The target is a bacterial phosphinothricin acetyltransferase, a member of an enzyme family known for inactivating the herbicide phosphinothricin. Its binding site combines a helical face with loops from near both ends of the chain, and the binder is a 65-residue miniprotein that meets it with two helices. All structures and binding changes here come from a computational model, not from measurement.

Target sequence: MTIRTATPADAEAITAIYAPIVEHTSISFELEVPTVEQMRERIAKTLQELPWLVSEDVQGRVNGYVYASKHRERAAYLWSVDTTAYIREDARGQGIGKRLYSELKHALVGLGYCQAFAGIALPNQASAALHESAGFEALGVYRKVGFKHGQWHDVGWWQCSLQSPAHPAAPQKFDALAWRAEALQA

Starting binder: MKLTPDQELALWLLEEAVRDLGNAIRAAARSDDDDADEDREEIEKLSEDVIDNARRVVEEFARPR

At the start, the binder's first helix sets Leu9 against target Ala176 and Leu177, Trp12 against Pro8, and Glu16 against Ala44. On its second helix, Asp49 and Asp52 pair with target Lys173, Asn53 hydrogen-bonds to Gln48, and Arg56 reaches Asp175 and Leu177. Each step makes one substitution in the reference, meaning the best design so far.

The first step is W12Y, and versus the reference this variant is probably the weaker binder. Trp12 rests on target Pro8, whereas the tyrosine variant cannot be placed reliably. The smaller, more polar ring may cover this patch less well.

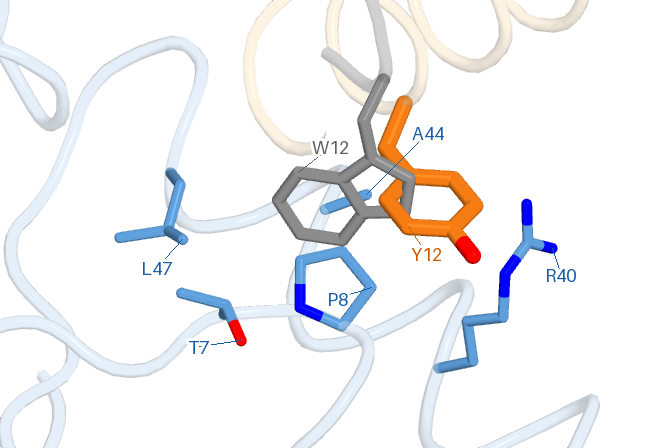
W12Y near target Thr7, Pro8, Arg40, Ala44 and Leu47, with the old side chain gray, the new one orange and target residues blue. These views use one predicted model apiece and draw its polar contacts as dashes; the text counts only contacts that most of the models share.

The binder carrying L13Q shows a large loss of predicted affinity. Leu13 only grazes target Leu47, Gln48 and Ala176, and with glutamine no dependable arrangement emerges. A polar amide may be costly in a partly nonpolar space.

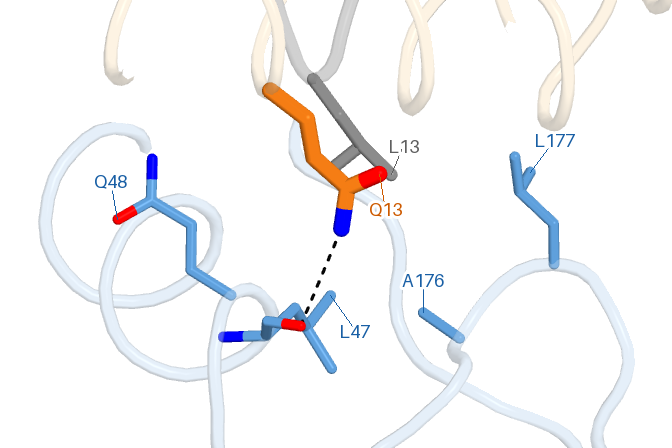
L13Q beside target Leu47, Gln48, Ala176 and Leu177.

After D20E, the binder is expected to bind the target more readily. Asp20, on the first helix, scarcely reaches target Lys45, while glutamate lies against it. The extra methylene probably supplies reach while keeping a charge that suits lysine. D20E is carried forward.

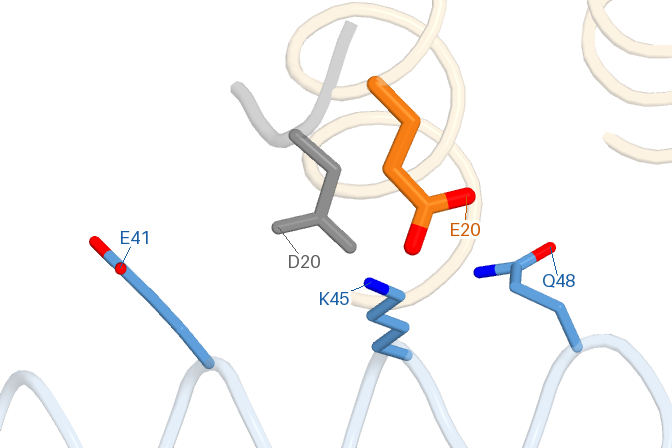
D20E with target Glu41, Lys45 and Gln48.

Next comes E16I, which impairs modelled binding. In the reference, Glu16 contacts target Ala44 and Lys45. Isoleucine touches Ala44 and Glu41 but leaves Lys45, which forms a salt bridge with binder Glu20. That new pairing apparently does not make up for losing a flexible, acidic side chain.

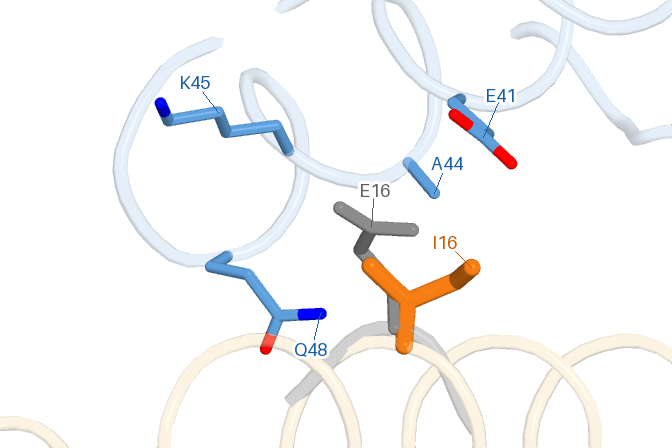
E16I facing target Glu41, Ala44, Lys45 and Gln48.

D49Q appears beneficial to predicted binding. Asp49 forms a salt bridge with target Lys173, and glutamine gives this up to settle against target Gln48. An exposed salt bridge can be worth little because water solvates both charges well, which may explain why the trade pays. D49Q joins D20E in the reference.

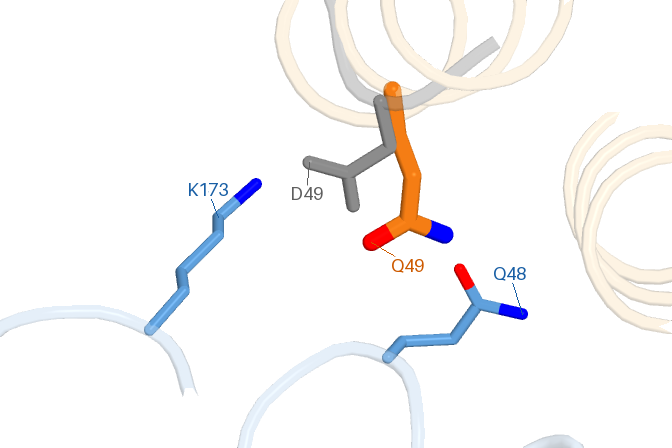
D49Q with target Gln48 and Lys173.

With L9V, computed binding improves. Leu9 leans on target Ala176 and Leu177; valine keeps Leu177 and exchanges Ala176 for Thr7, so it touches both loops. Binder Glu60 also comes into contact with Leu177, suggesting that the smaller side chain lets the helices seat differently. L9V is kept as well.

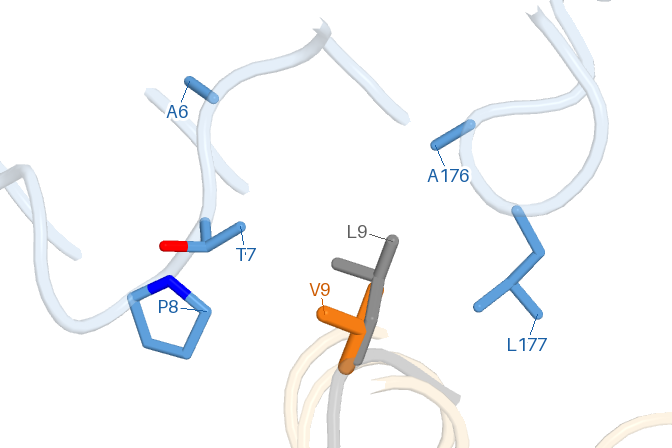
L9V among target Ala6, Thr7, Pro8, Ala176 and Leu177.

Against this updated reference, the R56N variant is predicted to be the weaker binder. Asparagine still touches target Leu177, but arginine's salt bridge to target Asp175 is gone, as is binder Glu60's contact with Leu177. Length and positive charge both plausibly matter here.

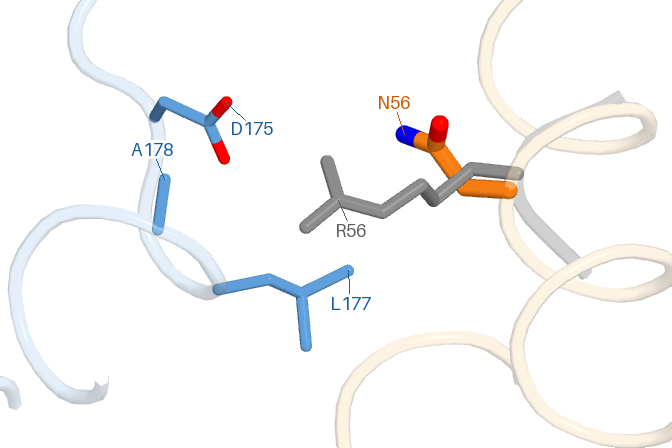
R56N near target Asp175, Leu177 and Ala178.

The substitution R19W brings a large drop in computed affinity. Arg19, on the first helix, lies along target Glu41 and forms a salt bridge with it. Tryptophan finds no lasting partner, and binder Glu60 parts from target Leu177. Aromatic bulk seems a poor replacement for this charge pair.

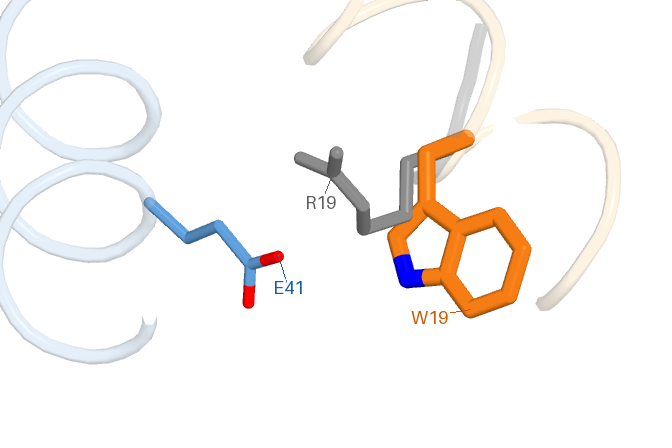
R19W and target Glu41.

Given A10F, the binder is expected to bind far less readily. Ala10, also on the first helix, only brushes target Leu177. Phenylalanine makes fuller contact with that leucine, while binder Glu60 loses its own. The ring may crowd a spot that other side chains already surround.

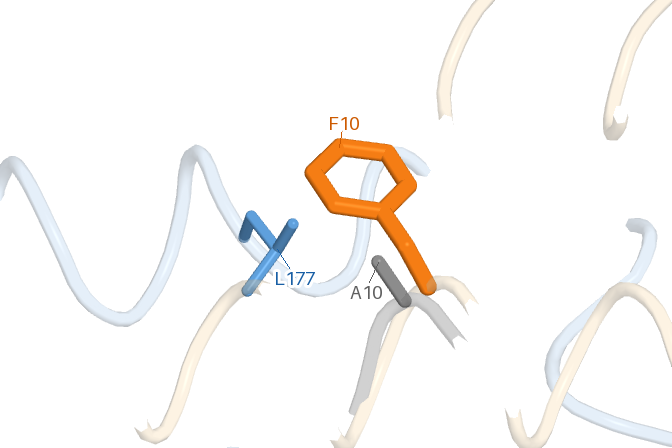
A10F beside target Leu177.

The next step, E16M, impairs predicted binding. Glu16 now spans target Glu41, Ala44 and Lys45, and methionine retains Glu41 and Ala44 alone. Binder Arg19 also stops lying against Glu41 and gains a salt bridge with target Glu37. Both nonpolar replacements at position 16 lose Lys45, which suggests that the acid near that lysine is what counts.

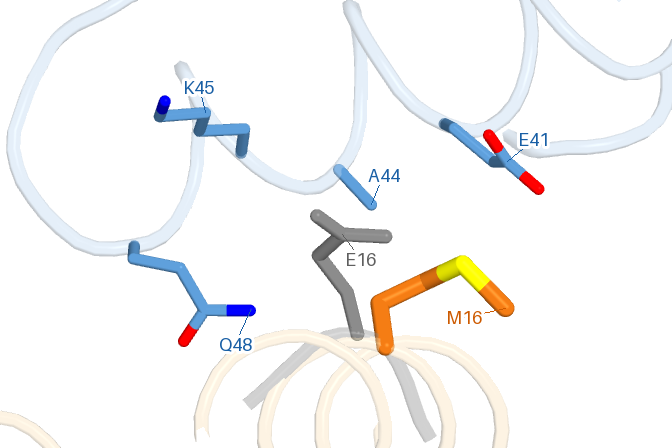
E16M facing target Glu41, Ala44, Lys45 and Gln48.

D6Q appears strongly detrimental to modelled binding. Asp6, near the start of the first helix, rests against target Leu177, and so does glutamine. The contacts do not explain this result.

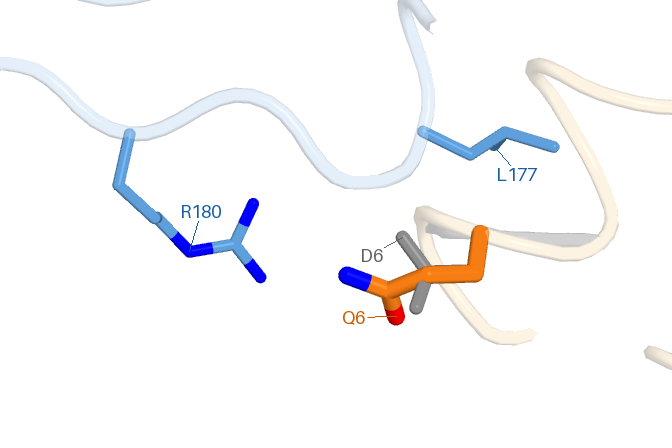
D6Q with target Leu177 and Arg180.

With L13A, predicted binding weakens sharply. In the current reference, Leu13 sits on target Ala44 and has a backbone hydrogen bond with target Gln48, but the alanine variant yields no trustworthy placement. Taken with L13Q, this points to a need for both bulk and nonpolar character.

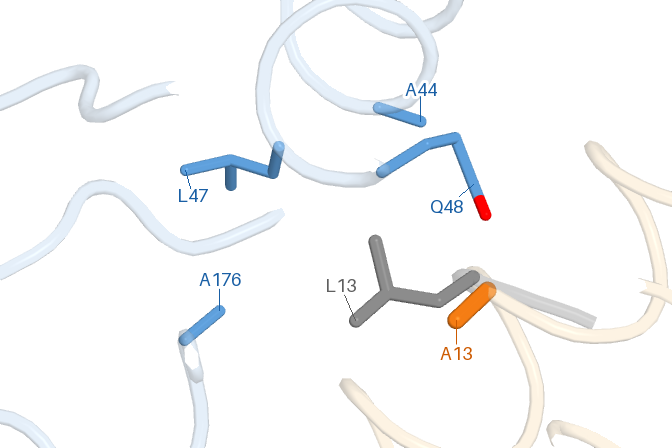
L13A laid onto the reference's pose, with target Ala44, Leu47, Gln48 and Ala176.

Versus the reference, the N53L variant is predicted to be much the weaker binder. Asn53 hydrogen-bonds to target Gln48, which leucine hardly touches. The two side chains have a similar shape, so the missing amide is the likely cause.

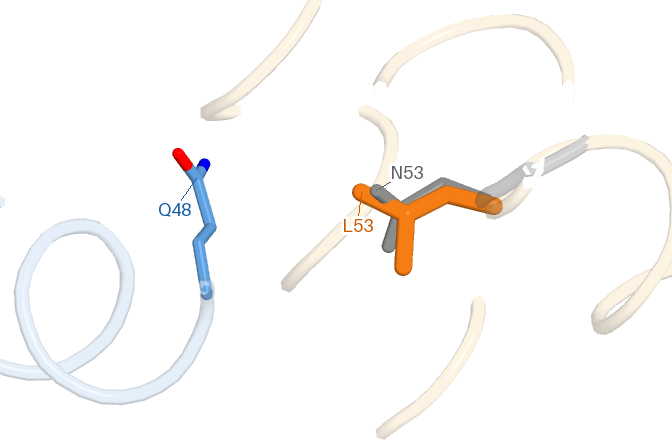
N53L and target Gln48.

The binder carrying R19Y shows a loss of modelled affinity. Like tryptophan, tyrosine gives up the salt bridge to target Glu41 without gaining a stable contact, and binder Glu60 again leaves target Leu177. The penalty is smaller, but both results suggest that arginine's pairing matters.

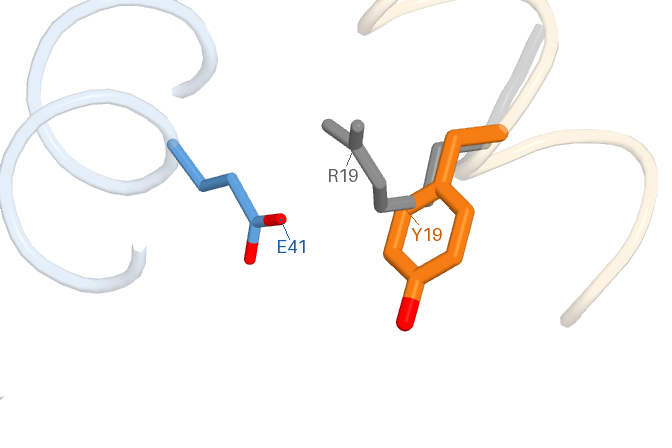
R19Y and target Glu41.

After D52E, the binder is expected to bind about as before. Asp52 by now makes only marginal contact with target Lys173. Glutamate forms a salt bridge to it, and binder Gln49 adds a hydrogen bond to the same lysine. As with D49Q, pairing with Lys173 seems to be worth little, and the reference keeps Asp52.

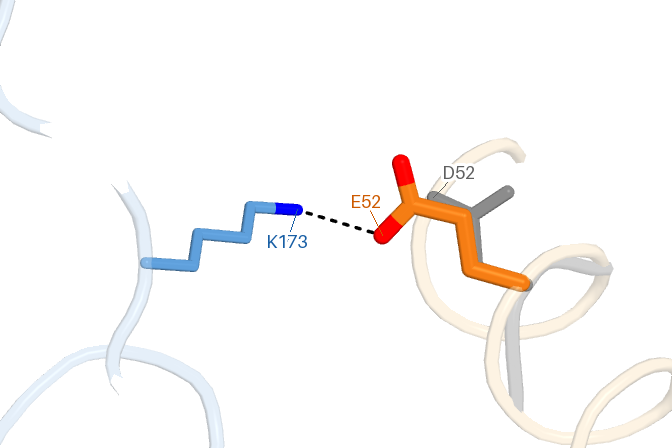
D52E beside target Lys173.

Consider Q49A, which impairs computed binding. Gln49 lies against target Gln48, whereas alanine merely skims target Lys173. Neither aspartate nor alanine makes glutamine's contact with Gln48, supporting the inference that this contact is the source of its advantage.

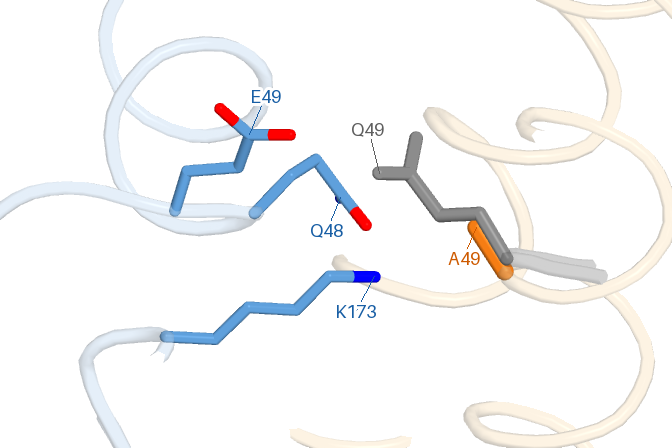
Q49A near target Gln48, Glu49 and Lys173.

The best design overall carries L9V, D20E and D49Q. It is predicted to bind far better than the start, and its interface is modelled with confidence.

Final binder: MKLTPDQEVALWLLEEAVRELGNAIRAAARSDDDDADEDREEIEKLSEQVIDNARRVVEEFARPR

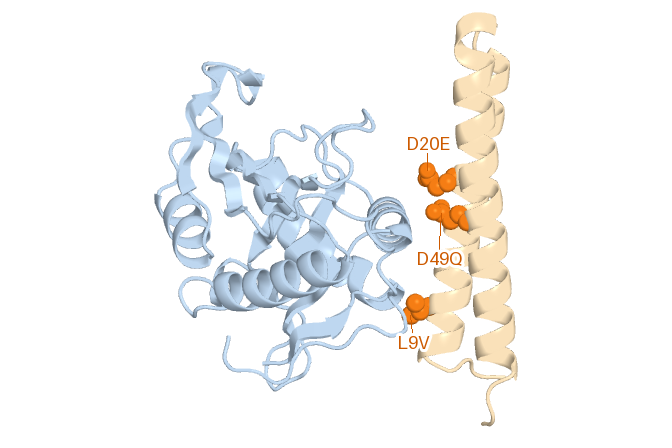
The final complex, with the target pale blue, the binder pale orange and the side chains that differ from the start as orange spheres.

On the binder's first helix, the predictions favor a nonpolar center. Trp12 covers target Thr7, Pro8, Arg40, Ile43, Ala44 and Leu47 and hydrogen-bonds to the Arg40 backbone, with binder Leu13 alongside on Ala44. Further along, they favor long side chains of complementary charge: Glu16 and Glu20 by target Lys45, and Arg19 by target Glu41.

On the second helix, the preferred partners for target Gln48 are the amides Gln49 and Asn53, while Arg56 suits target Asp175. Target Leu177 is best served by binder Asp6, a compact Val9, Arg56 and Glu60, with position 10 left small.

The predictions argue against shrinking Trp12, making Leu13 small or polar, exchanging Asp6 for glutamine, or shortening Gln49 or Arg56. They also disfavor aromatic rings at binder positions 10 and 19 and nonpolar replacements at 16 and 53. Extra polar bonds to target Lys173 bring no predicted gain.